Designing a small helical binder for ribosomal protein uL23

A tryptophan on one strand of the bacterial large ribosomal subunit protein uL23 marks the site considered here. Around it lie hydrophobic side chains and several arginines and lysines. The binder is a helical miniprotein of 66 residues. Every structure and effect described comes from a computed prediction of the interface, and none is measured.

Target sequence: MKNPRDIIKWPLVTEKSYSLAGENKYTFAVDPAANKIEIKKAVEELFKVKVLKINTINVKGKPVRVRNIPGHKSDRKKAIVTLKEGDKIEIFS

Starting binder sequence: SDKEVEELIEEILRLIREYGAEYMLDTFEEFREDLKDVDSPEERILQLKAFRAFLLKRIKEELKNQ

Predicted structure:
Amino acid sequence: MKNPRDIIKWPLVTEKSYSLAGENKYTFAVDPAANKIEIKKAVEELFKVKVLKINTINVKGKPVRVRNIPGHKSDRKKAIVTLKEGDKIEIFS
Amino acid sequence: SDKEVEELIEEILRLIREYGAEYMLDTFEEFREDLKDVDSPEERILQLKAFRAFLLKRIKEELKNQ
């Protein structure tokens, strides 16, 4: 099992994710190898919140260049995390 | 503005190096590749600020756990 700190990669803050935050739902880019149980534990530990539900979305990777070096953009996974009533995640604190 | 985007990128890279958070370097490069798909400069700035805030939270938690 990977270190829980390595499962949650970054928060996604878009118009859609902003709307979901009003419903106590938060979106993160996560390790594509992580399952819902691992994601739940990582979010709960990192943010000290109780997670009620995880929805995942898989996104296929594509070829890219980083600093003119050829590479491969890895597969992506997004997780929509629903928190217990009263809990919240402060992205900008 | 494009200047603010560049300043945020440089600040994030500096934080990664300064706090020995090199495990986030590949993650930030991956994030930057995804950022290329964002059309709005305002949204790019918002996502960079969110990444910076998250990075700082991770750094704070690492120091707390020592």

The binder meets the target with its second helix, which includes positions 23 to 37, and its third, which includes positions 43 to 62. Mutations are always in the binder. Each variant is made from the running best, initially the starting design, and compared with it.

Q: Binder Tyr23 grazes target Asp6, Phe31 rests on target Trp10, and Asp37 forms a salt bridge with target Lys73. What do Y23I, F31Y and D37F do together?

A: The modelled interaction gets much weaker. Phe37 contacts target Val64, Val66 and Lys73, but the salt bridge is gone, and binder Arg58 loses a backbone hydrogen bond to target Ile8. Tyr31 stays on Trp10, where its hydroxyl may fit poorly.

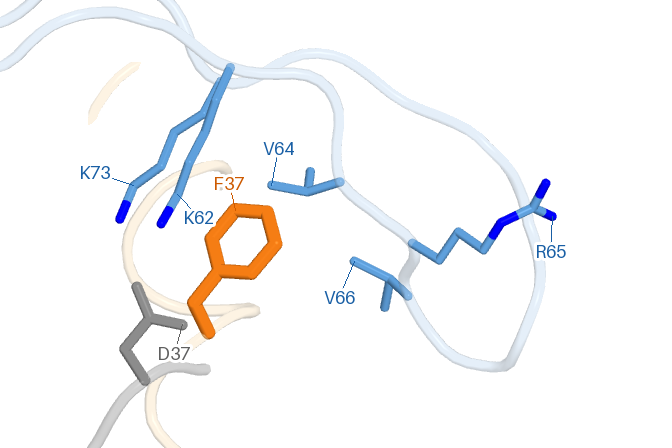
D37F beside target Val64, Val66 and Lys73, with the old side chain gray, the new one orange and target residues blue. These views use one predicted model apiece and draw its polar contacts as dashes; the text goes by what most predictions agree on, which may be fewer bonds.

Q: Binder Thr27 lies against target Lys9 and Trp10, while Tyr23 and Glu61 only brush target Asp6 and Leu46, respectively. How do Y23F, T27N and E61Y fare?

A: This is a better predicted binder, and it becomes the running best. Positions 23 and 27 keep their contacts. Tyr61 settles against target Arg5, Glu45 and Leu46 and hydrogen-bonds to Glu45. Replacing an acid near Glu45 with a ring that covers more surface plausibly helps, though the mutations are not separated.

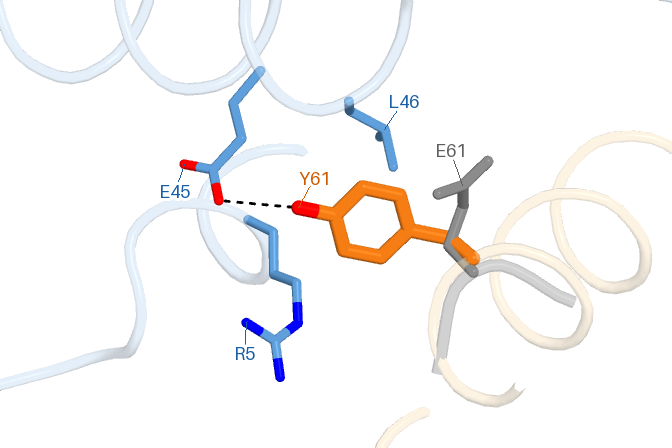
E61Y with target Arg5, Glu45 and Leu46.

Q: Binder Phe31 touches target Trp10, Lys57 touches target Phe47, and Tyr61 bonds to target Glu45. What follows from F31Y, K57G and Y61W?

A: The combination is computed to be strongly unfavorable. Trp61 keeps the tyrosine's neighbors and bonds to the Glu45 backbone, but Gly57 leaves Phe47 and may destabilize its helix. Tyr31 is again a suspect.

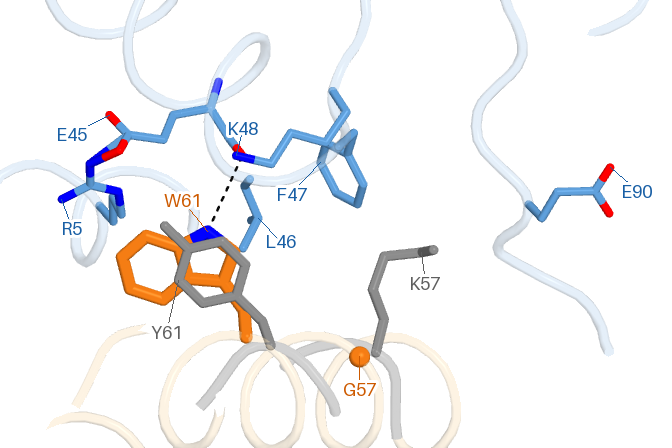
Y61W and K57G near target Arg5, Glu45, Leu46 and Phe47.

Q: Binder Glu30 forms salt bridges with target Lys9 and Arg76, Glu43 touches target Thr14 near the like-charged Glu15, and Tyr61 covers target Arg5, Glu45 and Leu46. What about E30I, E43S and Y61L?

A: Predicted binding is about the same, so the running best stays. Ile30 lies on target Trp10 and Arg76 without salt bridges, Ser43 loses contact, and Leu61 only skims Arg5 and Leu46. Relief of repulsion at Glu15 may offset the losses, or those contacts may matter less than they appear to.

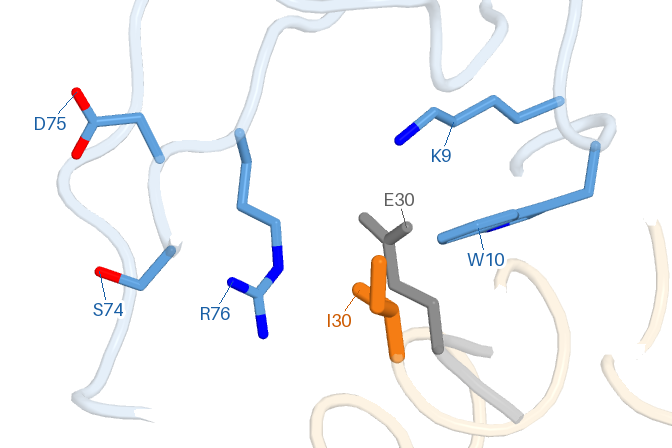
E30I with target Lys9, Trp10 and Arg76.

Q: Binder Asn27 sits on target Lys9 and Trp10, Asp34 pairs with target Arg76, and Glu43 meets target Thr14. What is the effect of N27W, D34W and E43H?

A: A far poorer predicted binder results. His43 loses contact, while both tryptophans spread widely, Trp27 reaching target Asp6 and Ile8, and Trp34 reaching target Trp10, Leu12, Ala29 and Lys78. Binder positions 30 and 34 both lose their salt bridges to Arg76, suggesting that the bulk disrupts the charge pairing.

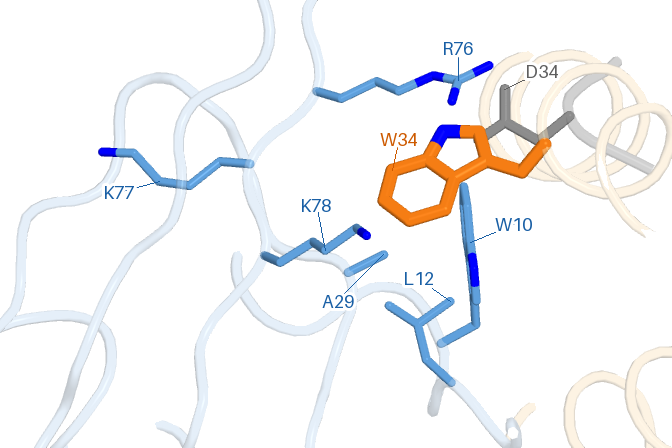
D34W among target Trp10, Leu12, Ala29, Arg76 and Lys78.

Q: Binder Gln47 lightly touches target Val13 and Thr14, Glu43 contacts Thr14, and Asn27 contacts target Lys9 and Trp10. How does a variant with N27M, E43N and Q47L compare?

A: The modelled interaction weakens. Met27 keeps the same partners, Asn43 has none, and Leu47 rests on target Leu12 and Val13. The contacts offer no clear explanation.

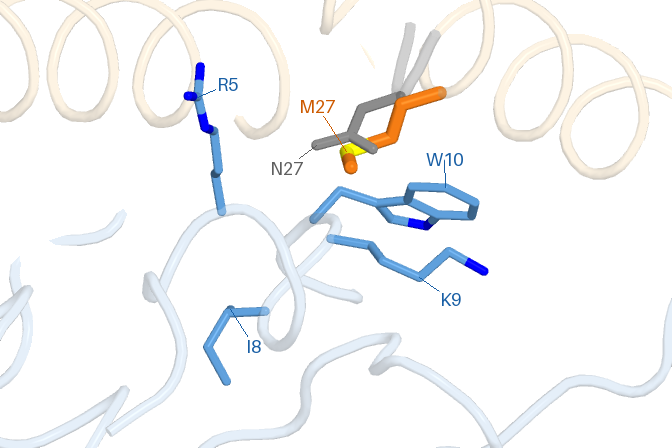
N27M with target Lys9 and Trp10.

Q: Binder Phe54 nestles among target Ile8, Lys9, Trp10, Pro11, Leu46 and Phe47. Ala53 touches target Phe92, and Tyr61 bonds to target Glu45. What happens with A53E, F54M and Y61V?

A: Predicted binding falls sharply. Met54 gains target Ile91 but loses Lys9 and Trp10, Glu53 puts a charge against Ile91, and Val61 makes only faint contact. A flexible methionine probably fills this hydrophobic hollow less well than a flat ring.

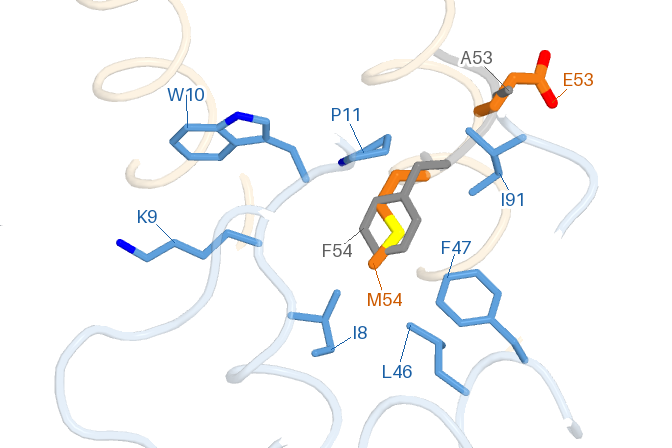
F54M and A53E near target Ile8, Trp10, Pro11, Leu46, Phe47 and Ile91.

Q: Binder Arg58 lies on target Arg5 and Leu46 and pairs with target Asp6. Glu30 pairs with target Lys9 and Arg76, and Ala53 touches target Phe92. What do E30L, A53S and R58Y bring?

A: They are computed to be highly unfavorable. Tyr58 bonds to the backbone of target Pro4 and Ile8, but the salt bridges of positions 30 and 58 vanish, and binder Tyr61 leaves Arg5. Ser53 hardly reaches Phe92. Crowding at 58 and polarity at 53 are possible causes.

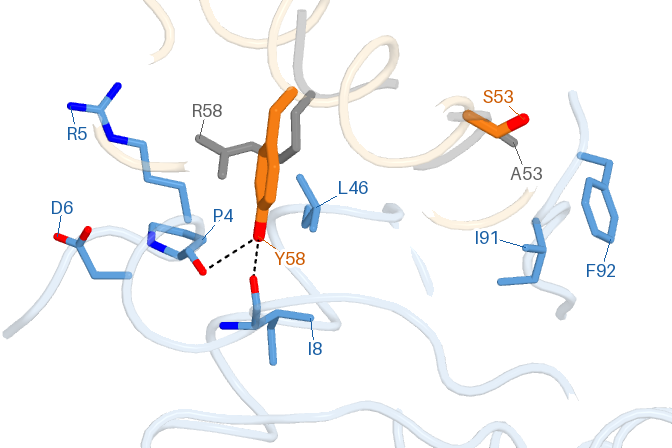
R58Y and A53S with target Pro4, Arg5, Ile8, Leu46, Ile91 and Phe92.

Q: Binder Asp34 pairs with target Arg76, while Phe23 and Lys49 graze target Asp6 and Phe92, respectively. Where do F23L, D34G and K49N lead?

A: They give a poorer predicted binder. Leu23 sits closer to Asp6 and Asn49 still grazes Phe92, but Gly34 has no steady partner. The lost salt bridge and a more flexible helix are likely costs.

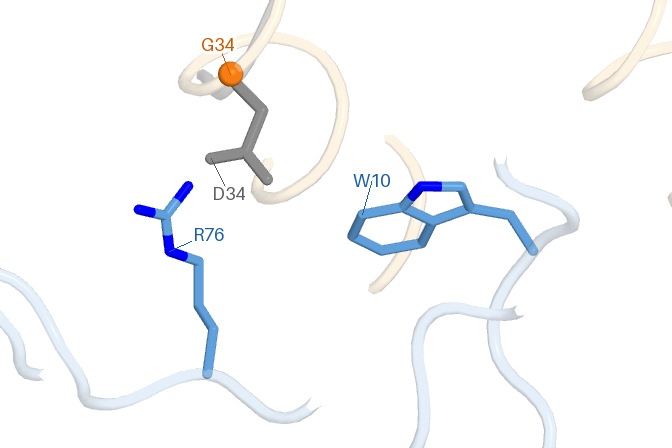
D34G near target Trp10 and Arg76.

Q: Binder Asn27 contacts target Lys9 and Trp10, Lys57 contacts target Phe47, and Arg58 pairs with target Asp6. What comes of N27D, K57V and R58M?

A: The modelled interaction gets weaker. Asp27 keeps its neighbors, Val57 adds target Ile91, and Met58 stays on target Arg5 and Leu46 without the salt bridge. Binder Phe54 slips off Leu46, so the third helix may sit less snugly.

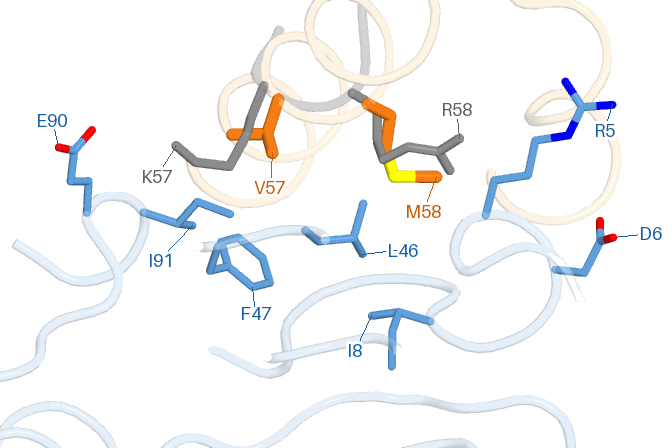
R58M and K57V with target Arg5, Leu46, Phe47 and Ile91.

Q: Binder Met24 brushes target Lys9, Glu30 pairs with Lys9 and target Arg76, and Tyr61 bonds to target Glu45. How do M24Q, E30T and Y61F perform?

A: The set is computed to be unfavorable. Gln24 loses contact, Thr30 touches target Trp10 and Arg76 without salt bridges, and Phe61 retains only target Leu46. The earlier variant with Ile30 and Leu61 gives up the same polar bonds at no net cost, so their loss is an incomplete explanation.

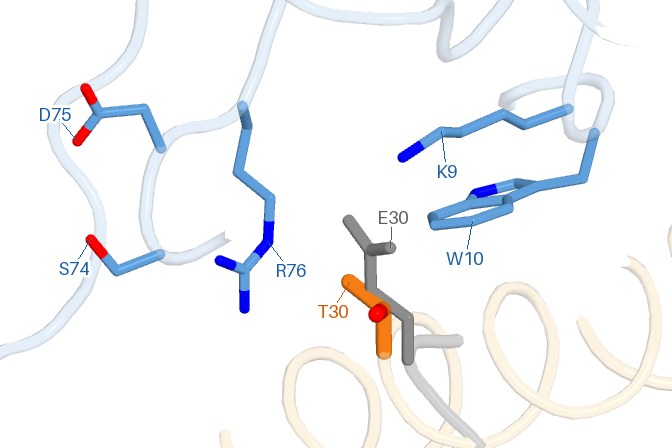
E30T beside target Lys9, Trp10 and Arg76.

Q: Binder Asn27 and Phe31 both touch target Trp10, Asn27 also meets target Lys9, and Lys49 skims target Phe92. What do N27S, F31K and K49L change?

A: Predicted binding declines. Ser27 no longer reaches Lys9, and Leu49 remains peripheral. Lys31 still touches Trp10, but it probably makes a poorer partner than a phenyl ring and brings positive charge to an already basic area.

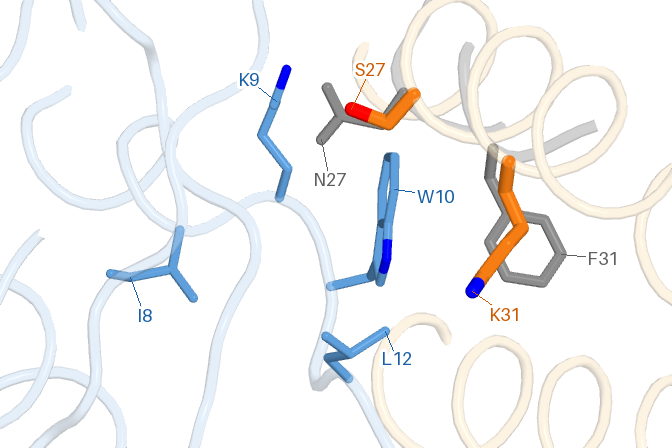
N27S and F31K with target Lys9 and Trp10.

Q: Binder Gln47 makes slight contact with target Val13 and Thr14. Leu15, in the first helix, and Lys64, in the third, have no steady target contact. What results from L15I, Q47N and K64E?

A: The modelled interaction gets stronger, and this variant is the new running best. Asn47 rests on Val13 and hydrogen-bonds to its backbone, although binder Ala50 loses contact with Val13. The shorter amide seems well placed for this loop. Ile15 and Glu64 remain off the interface but could contribute through the fold or overall charge.

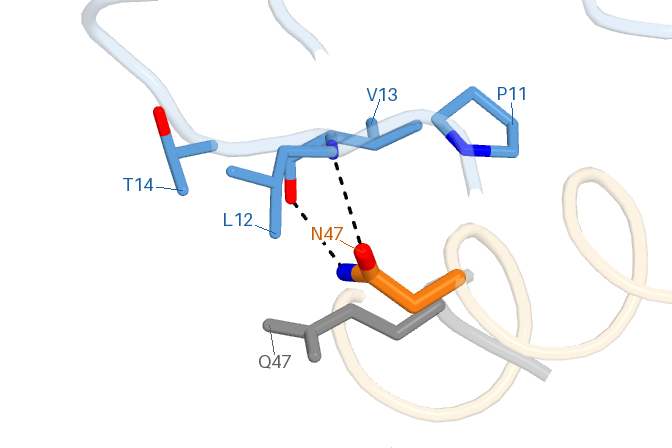
Q47N with target Val13 and Thr14.

Q: Binder Phe54 occupies the hollow beside target Trp10. Arg58 now bonds to the backbone of target Arg5 as well as pairing with target Asp6, and Glu62 pairs with Arg5. What do F54W, R58L and E62H do?

A: The variant is a poorer predicted binder. Trp54 keeps the hollow's contacts and adds a bond to the target Lys9 backbone. Leu58 makes no polar bonds, however, and His62 scarcely reaches Arg5. Losses around Arg5 may outweigh any gain, or the larger ring may fit less well.

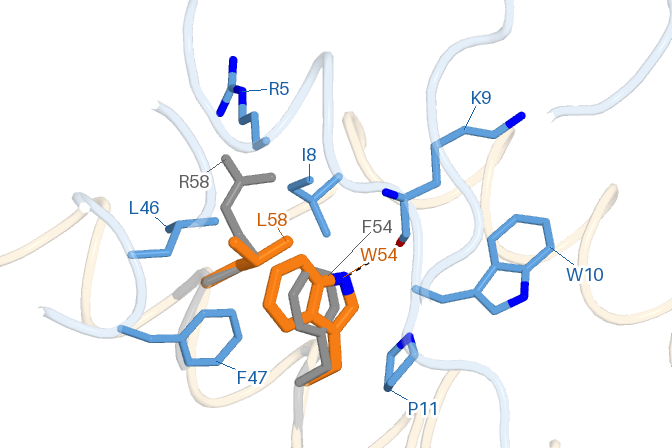
F54W and R58L with target Arg5, Lys9, Trp10, Leu46 and Phe47.

Q: Binder Phe31 lies on target Trp10, Asp37 now has no steady partner, and Arg58 pairs with target Asp6 beside the like-charged Arg5. How do F31Y, D37S and R58E turn out?

A: The modelled interaction becomes far weaker. Glu58 forms a salt bridge with Arg5 but leaves Asp6 and target Leu46, and binder Tyr61 loses its bond to target Glu45. Ser37 stays clear, and Tyr31 remains on Trp10. Every variant carrying F31Y shows a large predicted loss, which implicates the hydroxyl without isolating it.

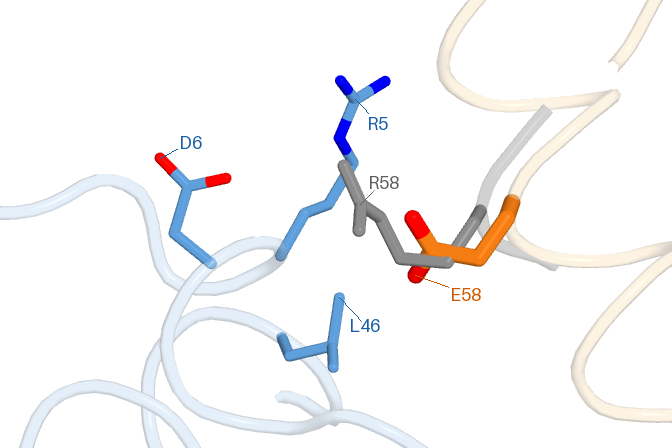
R58E with target Arg5, Asp6 and Leu46.

Q: Binder Glu29 has no steady target contact, Glu30 pairs with target Lys9 and Arg76, and Arg58 pairs with target Asp6. What is the outcome of E29N, E30M and R58M?

A: Predicted binding is essentially unchanged, and the mutations are not kept. Asn29 stays away from the target. Met30 lies on target Trp10 and Arg76, Met58 on target Arg5 and Leu46, and binder Asn27 gains a bond to the Lys9 backbone. Long nonpolar chains and this bond may compensate for the missing salt bridges.

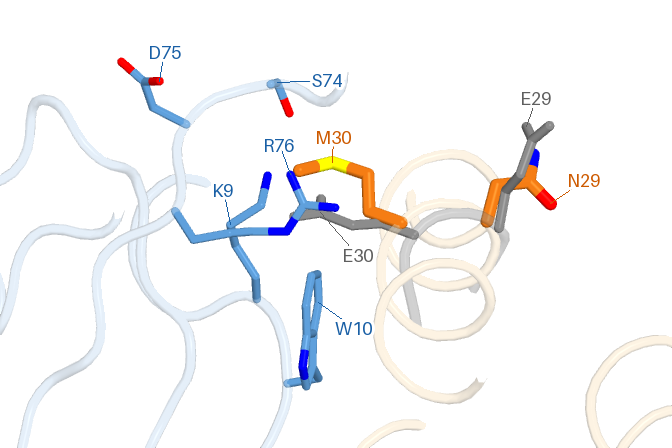
E30M and E29N near target Lys9, Trp10 and Arg76.

Q: Binder Asn27 touches target Lys9 and Trp10, while Glu30 and Arg58 hold their salt bridges. What if E30M and R58M come with N27D?

A: This is computed to be unfavorable. The methionines keep the same partners as in the preceding variant, and Asp27 forms a salt bridge with Lys9. Only positions 27 and 29 distinguish the two variants. Since 29 lies off the interface, Asp27 is the likelier cause, perhaps because it cannot donate the hydrogen bond that asparagine can.

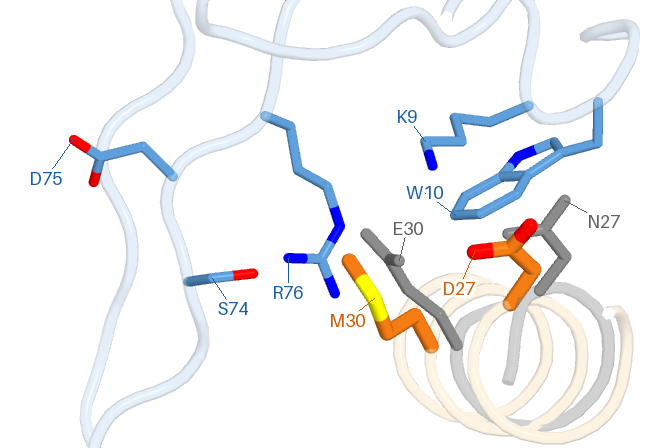
E30M and N27D with target Lys9, Trp10 and Arg76.

Q: Binder Glu33 grazes target Arg76, Phe51 rests on target Trp10, and Tyr61 bonds to target Glu45. What do E33K, F51E and Y61M produce?

A: The result is a much poorer predicted binder. Lys33 loses contact, Glu51 only skims target Lys9, Trp10 and Pro11, and Met61 retains just target Leu46. Binder Leu46 and Ala50 also leave target Phe92. Replacing a ring against Trp10 with a charge is probably the main cost.

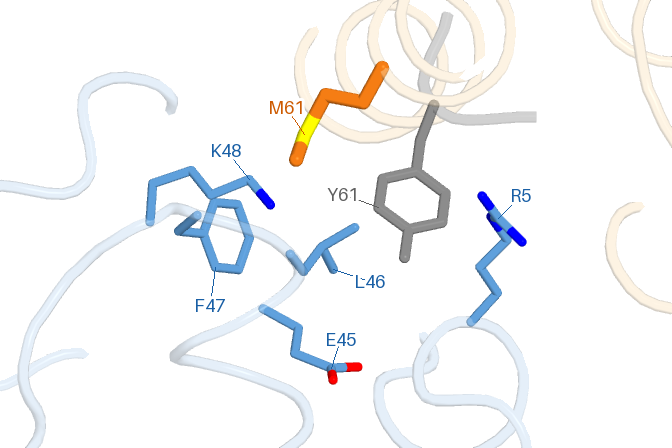
Y61M near target Arg5, Glu45 and Leu46.

The best design overall carries Y23F, T27N and E61Y together with L15I, Q47N and K64E. Its modelled interaction is much stronger than that of the starting design, and its interface is predicted with confidence.

Final binder sequence: SDKEVEELIEEILRIIREYGAEFMLDNFEEFREDLKDVDSPEERILNLKAFRAFLLKRIKYELENQ

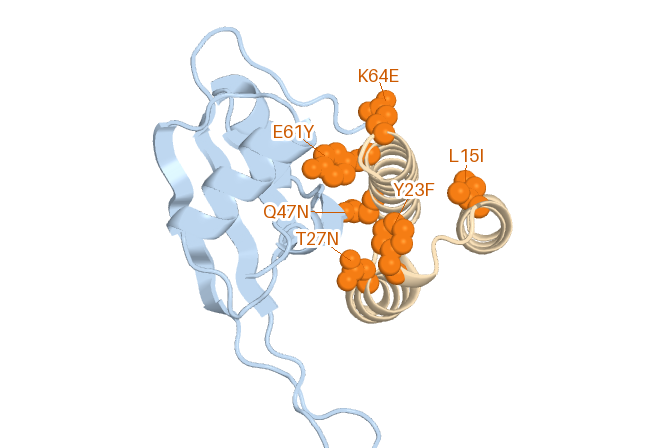
The final complex, with the target pale blue, the binder pale orange and side chains that differ from the start as orange spheres.

The predictions favor a hydrophobic center, with phenylalanines at binder positions 31 and 51 against target Trp10 and at 54 in the hollow extending to target Leu46 and Phe47. Binder Leu46, Ala50 and Ala53 cover target Phe92, and Lys57 lies on Phe47.

At the edges they favor asparagine at 27 beside target Lys9, asparagine at 47 bonding to the target Val13 backbone, and tyrosine at 61 by target Glu45. Binder Asp34 and Glu62 suit target Arg76 and Arg5. Positions 30 and 58 appear more tolerant, accepting methionine in one combination in place of glutamate and arginine.

Because mutations come in groups, the warnings are inferences. The predictions argue against tyrosine at 31, charge at 31 or 51, aspartate at 27, glycine at 34 or 57, and tryptophans at 27 and 34 together. Extra contacts alone do not reliably make a better predicted binder.